User: The target is a MaoC-like domain-containing protein from Bacillales: MMIMGFIGQAIGVWFHPDQLLRFSVRFQAMTRPGESITIKGTVIGETDDTWKCQAFAVNEEGETKVSALFEVKKA

The starting binder is a nanobody: QVQLQESGGGLVQPGGSLRLSCAASGTDISRKGMGWYRQAPGKERELVASINVFGIELYAESVEGRFTISRDNVKNTLYLQMNSLKPEDTAMYYCRDNTRDSWGQGTQVTVSS

Modelled complex:
Amino acid sequence: MMIMGFIGQAIGVWFHPDQLLRFSVRFQAMTRPGESITIKGTVIGETDDTWKCQAFAVNEEGETKVSALFEVKKA
Amino acid sequence: QVQLQESGGGLVQPGGSLRLSCAASGTDISRKGMGWYRQAPGKERELVASINVFGIELYAESVEGRFTISRDNVKNTLYLQMNSLKPEDTAMYYCRDNTRDSWGQGTQVTVSS
Repeated sequence: MMIMGFIGQAIGVWFHPDQLLRFSVRFQAMTRPGESITIKGTVIGETDDTWKCQAFAVNEEGETKVSALFEVKKA
Repeated sequence: QVQLQESGGGLVQPGGSLRLSCAASGTDISRKGMGWYRQAPGKERELVASINVFGIELYAESVEGRFTISRDNVKNTLYLQMNSLKPEDTAMYYCRDNTRDSWGQGTQVTVSS
């Protein structure tokens, strides 16, 4: 649960909190002791009113542990 | 008052590189979500890259692998390194404090043979 909470925190601070719309998270693998986890984001699309984004938590070998989808209101 | 001043734009050939700078005053960019946006003629403004307070980066799929967002906390300056530039990257580029409704004046990037 700690990594899912951390990815939520990371998403919440890219933009103004009022811009964050939908948010969903998928657990894909357990983290192991000693692994380094990096979070990165990608804008994968848009609507007239939102940017559609993904964020991933990956280890140093590129293995995805958690993925998230979220939408950001355009300013 | 927060002020953001973009610079570093210009005319460059396809495949070239530019580094944009955004000098900030009135705010500490190391403690904020900051972003680069662009607007091509006749198009809506789009999000290009963002970096948050934890230093975590977000990129538009169209620029991933070619552009790198970074910041220098000593100079209070945000950067966008743009490599392998394409004509479709032609736009006015804007720096933004994502936590506020404020924008810079923009710097023009033109990629053309």

Where do they meet?

Model: The nanobody's CDR2 loop lies against the target's Ala10, Val13 and Trp14 and pairs backbones with its strand at Gly41 and Val43. CDR3 reaches target Phe15 and His16, while framework residues cover target Trp51. Numbering is sequential along each chain, not an antibody scheme. Every structure and binding outcome here is computed, not measured.

User: The nanobody's Asn52, in CDR2, hydrogen-bonds to the target's Ala10 backbone and touches Val13 and Trp14. Does Asn52 to Leu improve predicted binding?

Model: No, it is a large regression, and the variant has no reliable pose. Leucine is similar in size but cannot form that hydrogen bond, which probably anchors the loop.

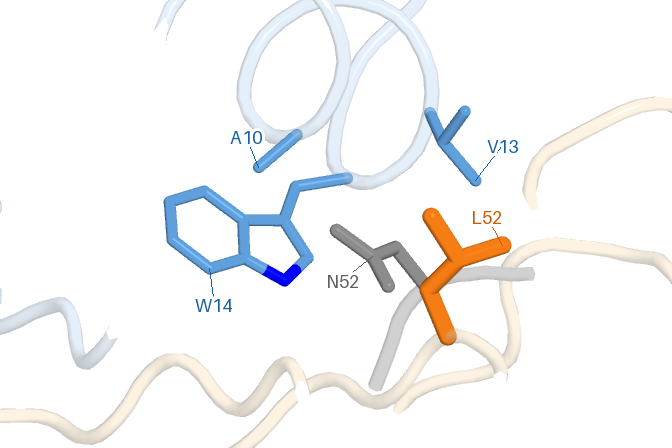
Asn52 to Leu beside target Ala10, Val13 and Trp14, with the old side chain gray, the new one orange and target residues blue. Each close-up shows one of several predicted models, with close polar atoms joined by dashes; a bond that most other predictions lack is treated as absent in the text.

User: Asp28, in CDR1, has no lasting target contact. Is the target bound less tightly after Asp28 to Ile?

Model: No, about equally tightly in the predictions. Isoleucine also stays out of contact, which likely explains it, though the binder's Leu58 picks up target Cys53. The starting design remains the current lead.

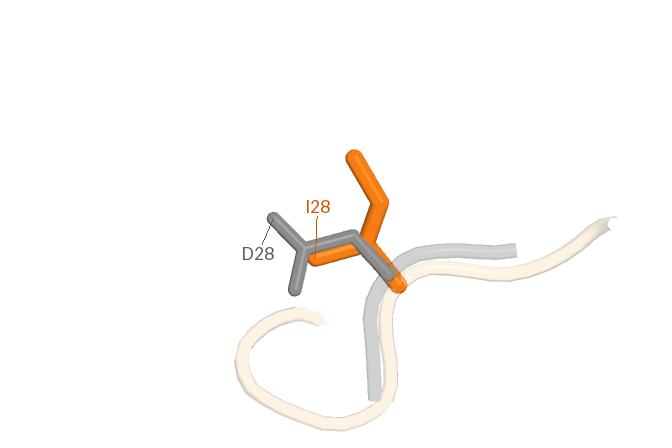
Asp28 to Ile, with no target residue near enough to draw.

User: Tyr59, in CDR2, pairs its backbone with target Gly41 and Val43. Would Tyr59 to Phe be an upgrade?

Model: No, more of a wash for modelled binding, so tyrosine stays. Phenylalanine keeps the same backbone bonds, suggesting the hydroxyl adds little.

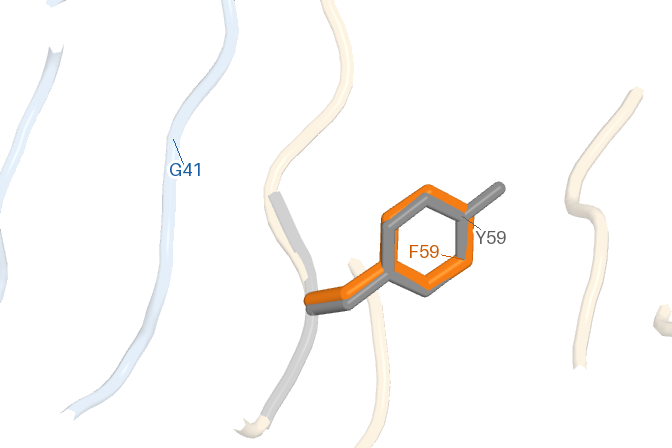
Tyr59 to Phe near target Gly41.

User: Ser50, in CDR2, only grazes target Trp14 and Phe15. Would Ser50 to Ala hold the target more firmly?

Model: Yes, more firmly by prediction, and it becomes the current lead. Alanine settles against Trp14, although the binder's Phe54 loses target Ala10. A small nonpolar group probably suits these aromatic rings better than a hydroxyl.

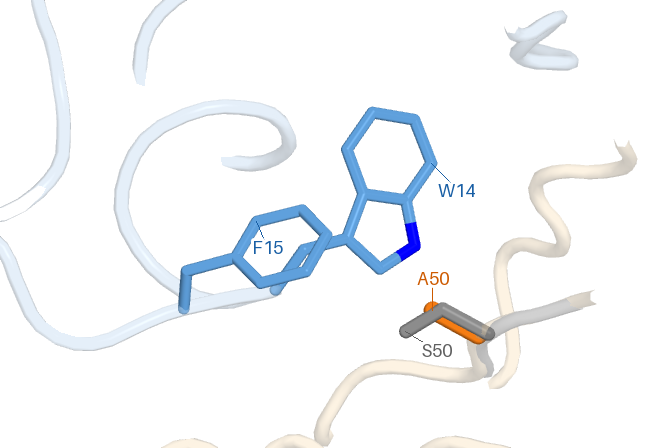
Ser50 to Ala beside target Trp14 and Phe15.

User: Gly33, in CDR1, brushes target Val13 and Trp14. Does Gly33 to Ile make a stronger or weaker binder than the current lead?

Model: A much weaker one, as modelled. Isoleucine contacts Val13, Trp14 and Phe15, and the binder's Leu58 gains Phe15. But its Leu47, Ala50 and Asn98 lose their hold on target Val43, Trp14 and Phe15, respectively. The added bulk seems to wedge the surfaces apart.

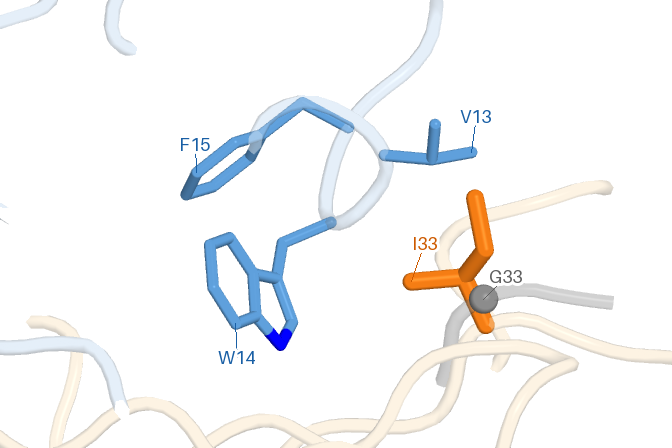
Gly33 to Ile beside target Val13, Trp14 and Phe15.

User: Ile56, in CDR2, rests on target Phe6, Trp14 and Ile39, and its backbone hydrogen-bonds to Trp14. Is Ile56 to Pro tolerated without loss of affinity?

Model: Yes, and predicted affinity even improves, so this is now the current lead. Proline loses Phe6 but keeps the rest. The binder's Phe54 regains target Ala10 and Leu58 reaches Cys53, while Val53 slips from Val13 and Asn98 loses its bond to His16. A shorter residue may let the loop seat better, though these mixed changes leave the cause uncertain.

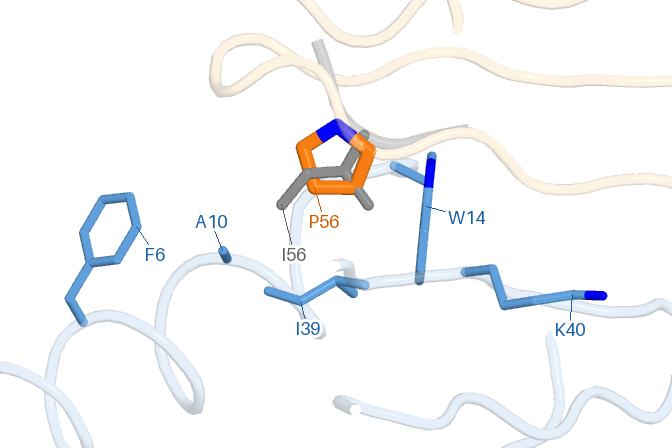
Ile56 to Pro among target Phe6, Ala10, Trp14, Ile39 and Lys40.

User: Consider Lys32 to Asn, Phe54 to Tyr and Pro56 to Asp together. Lys32, in CDR1, makes no regular contact, Phe54 touches target Phe6, Ala10 and Val13, and Pro56 meets Trp14 and Ile39. Is this an improvement?

Model: Yes, a predicted improvement, and all three enter the current lead. Asn32 stays clear, Tyr54 lies on Gln9 and Val13, and Asp56 keeps proline's contacts. The binder's Ala50 gains target Phe15 and its Arg45 bonds to the Ala75 backbone, although its Glu44 nears the like-charged target Glu46. The fit may be closer overall, but no single substitution can take the credit.

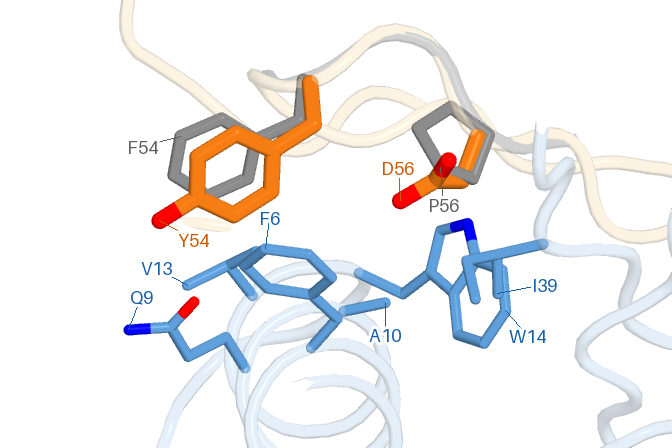
Phe54 to Tyr and Pro56 to Asp near target Phe6, Gln9, Ala10, Val13, Trp14 and Ile39.

User: Take Gly33 to Phe, Leu58 to Phe and Tyr59 to Phe. Gly33 skims target Val13 and Trp14, Leu58 nestles among Trp14, Phe15, Gly41, Val43 and Phe70, and Tyr59 pairs with the strand. Is the target bound less tightly?

Model: Yes, far less tightly by prediction, with no dependable pose. Phe59 alone was neutral earlier, so crowding at 33, 58 or both is the likelier cause.

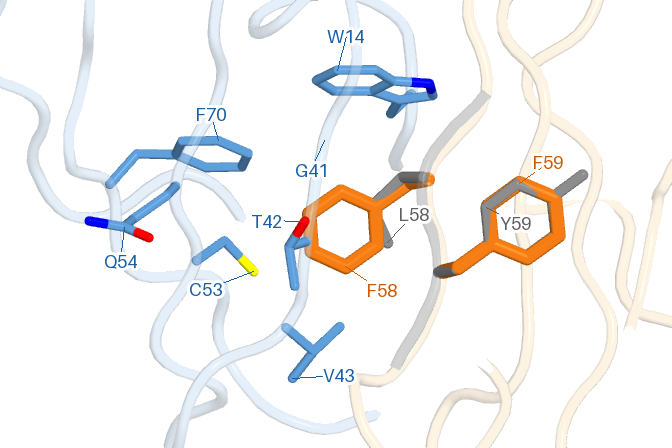
Leu58 to Phe and Tyr59 to Phe, laid onto the earlier design's pose near target Trp14, Gly41, Val43 and Phe70.

User: Suppose Gly33, just within reach of target Val13 and Trp14, changes to Val. Is that an upgrade?

Model: No, a steep predicted downgrade. Valine presses on both residues, but the binder's Arg45, Leu47 and Ala50 lose target Ala75, Val43 and Phe15, respectively. Even this smaller branched side chain apparently has too little room.

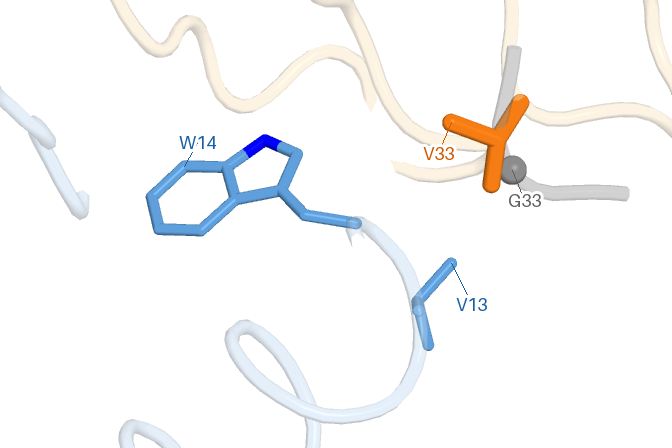
Gly33 to Val beside target Val13 and Trp14.

User: Arg96, in CDR3, hydrogen-bonds to target Gln19. Would Arg96 to Asn give a firmer hold?

Model: No, the computed hold is far less firm. Asparagine has no consistent target contact, and the binder's Arg45 and Ala50 lose target Ala75 and Phe15. It is probably too short to reach Gln19 and steady this side of the interface.

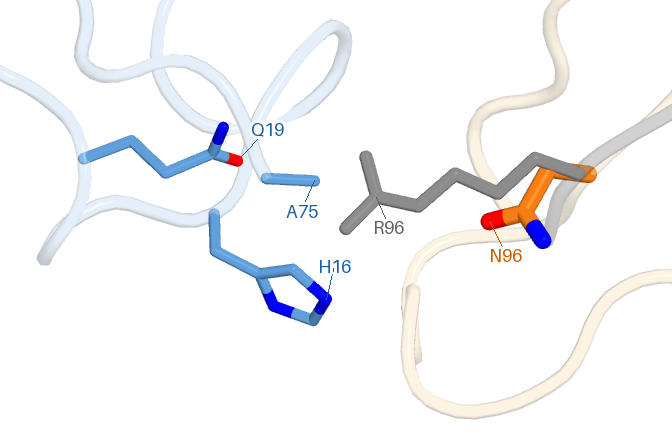
Arg96 to Asn near target His16, Gln19 and Ala75.

User: Ala50 sits against target Trp14 and Phe15. Is the Ala50 to Tyr variant stronger or weaker than the current lead?

Model: It is predicted to be much weaker. Tyrosine touches both rings, and the binder's Asp56 gains target Ala10 and a bond to Ile39. However, its Glu44 loses a salt bridge to target Lys74, and Arg45 loses Ala75. The large ring likely tilts the nanobody out of position.

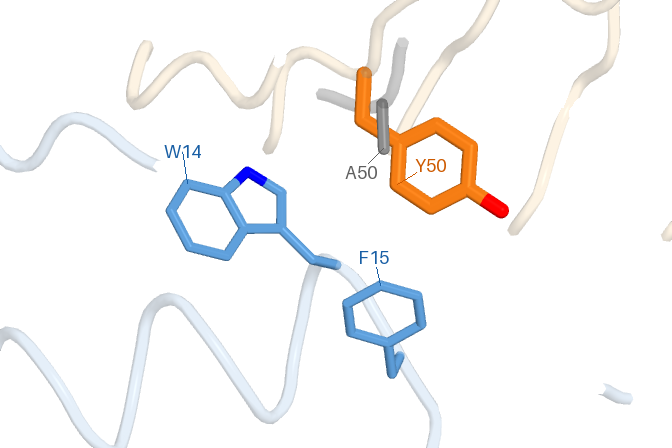
Ala50 to Tyr beside target Trp14 and Phe15.

User: Leu58, in CDR2, fills the space between target Trp14, Phe15, Gly41, Val43 and Phe70. Is Leu58 to Trp tolerated?

Model: No, predicted affinity falls sharply, and no trustworthy pose emerges. The pocket is hydrophobic but presumably too small for tryptophan.

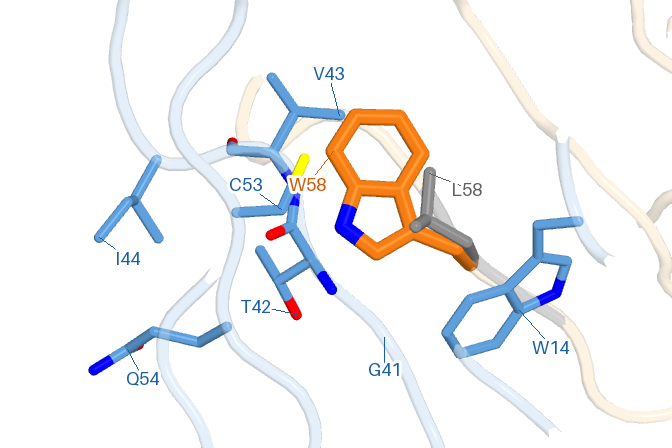
Leu58 to Trp, laid onto the earlier design's pose near target Trp14, Gly41, Val43 and Cys53.

User: Val53, in CDR2, makes only glancing contact with target Val13. Does Val53 to Thr improve binding?

Model: No, modelled binding is neither better nor worse, and valine stays. Threonine has a similar shape and touches Val13 just as lightly, so its polarity probably matters little here.

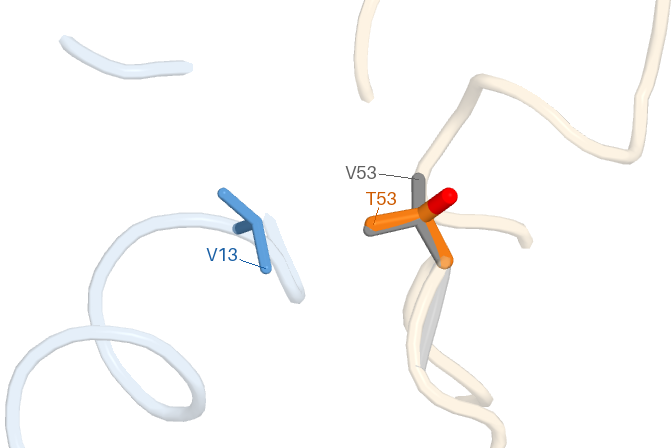
Val53 to Thr beside target Val13.

User: In the current lead, Asp28 still has no stable target contact. Does Asp28 to Ile loosen binding in this setting?

Model: No, predicted binding is again about as tight, and the substitution is not kept. Isoleucine remains away from the target, so it likely has nothing to contribute.

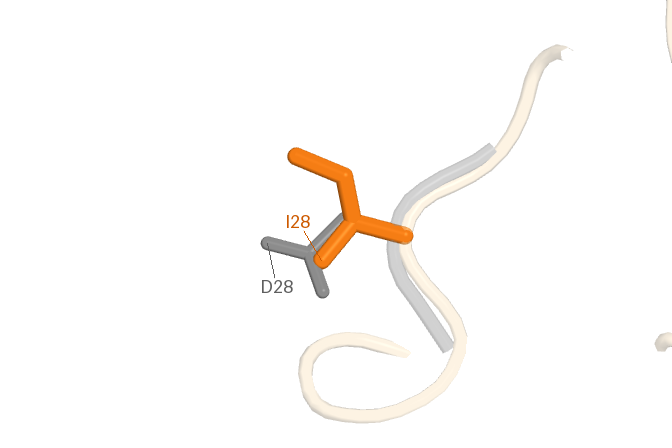
Asp28 to Ile, with no target residue within drawing range.

User: Suppose we combine Asn52 to Lys, Tyr59 to Thr and Asp101 to Thr. Asn52 bonds to target Ala10, Tyr59 pairs with Gly41 and Val43, and Asp101, in CDR3, grazes His16. Is that an upgrade?

Model: No, a major downgrade in the predictions. Lys52 touches Gln9, Ala10 and Val13 without the hydrogen bond, Thr59 keeps the pairing, and Thr101 has no lasting contact. CDR2 gains bonds to target Ile39 and Lys40, while the binder's Arg45 and Ala50 lose Ala75 and Phe15. Losing Asn52 is a plausible cause, given the leucine result, but is not isolated here.

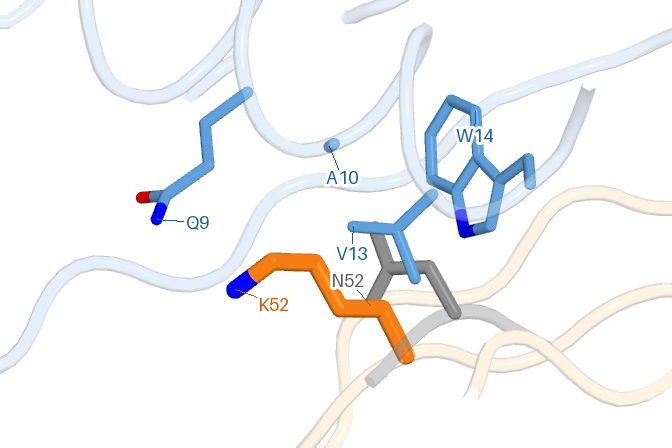
Asn52 to Lys near target Gln9, Ala10, Val13 and Trp14.

User: What about Gly33 to Leu, Ile51 to Thr and Asn52 to Ile? Gly33 and Ile51 lightly touch target Trp14, and Asn52 bonds to Ala10. Would the hold be firmer?

Model: No, it is expected to be far less firm, and the pose is unresolved. Bulk at 33 and loss of the Asn52 bond could each explain this, while the effect of Thr51 cannot be separated.

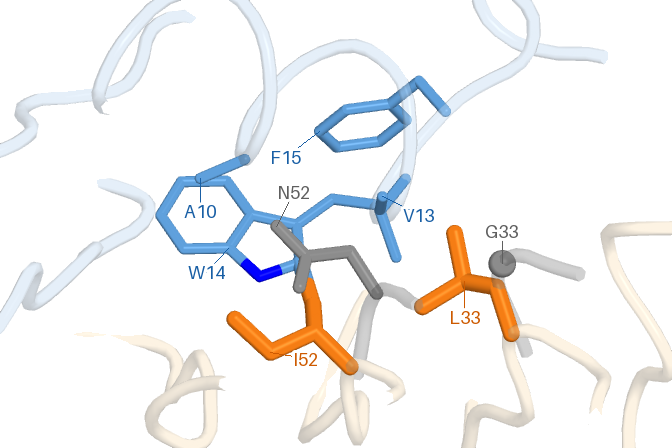
Asn52 to Ile and Gly33 to Leu near target Ala10, Val13, Trp14 and Phe15.

User: Leu58 occupies the pocket by target Trp14, Phe15, Val43 and Phe70. Does Leu58 to Ile make a stronger binder or a weaker one?

Model: Neither; predicted binding is equivalent, so leucine stays. Isoleucine keeps Trp14, Gly41 and Val43, and trades Phe15 and Phe70 for Thr42 and Cys53. The pocket seems to accept either shape at this size.

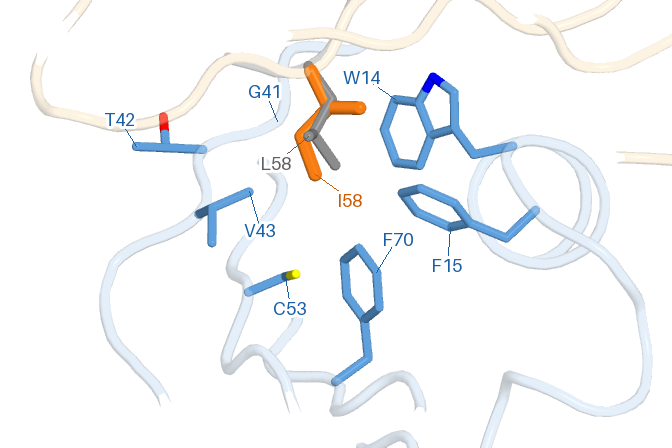
Leu58 to Ile among target Trp14, Phe15, Gly41, Thr42, Val43, Cys53 and Phe70.

User: Which design is best overall?

Model: The one carrying Lys32 to Asn, Ser50 to Ala, Phe54 to Tyr and Ile56 to Asp, reached by way of proline. It has a confidently modelled interface and is predicted to bind far better than the start: QVQLQESGGGLVQPGGSLRLSCAASGTDISRNGMGWYRQAPGKERELVAAINVYGDELYAESVEGRFTISRDNVKNTLYLQMNSLKPEDTAMYYCRDNTRDSWGQGTQVTVSS

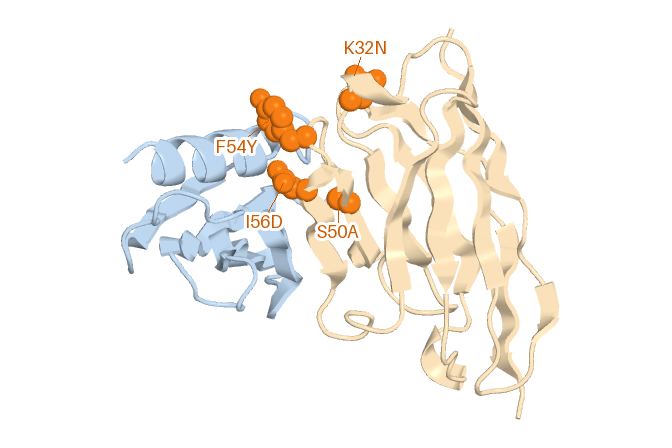
The final complex, with the target pale blue, the binder pale orange and side chains that differ from the start as orange spheres.

User: What does this target want from a binder?

Model: The predictions favor a close fit around the target's Val13, Trp14 and Phe15, with glycine at binder position 33 and alanine at 50. They favor Asn52 bonding to the target's Ala10 backbone, Arg96 reaching its Gln19, and leucine or isoleucine at 58 in the hydrophobic pocket.

The best model also pairs the backbone of binder residues 57, 59 and 61 with target Gly41 and Val43, and covers target Trp51 with Tyr37 and Leu47. Tyr54 and Asp56 are supported only as a set with Asn32, while the single substitutions at 28, 53 and 59 make little difference.

The predictions argue against adding bulk at 33, large rings at 50 or 58, and giving up the hydrogen bonds of Asn52 or Arg96. Extra contact at one spot is no gain if it pushes the rest of the binder away.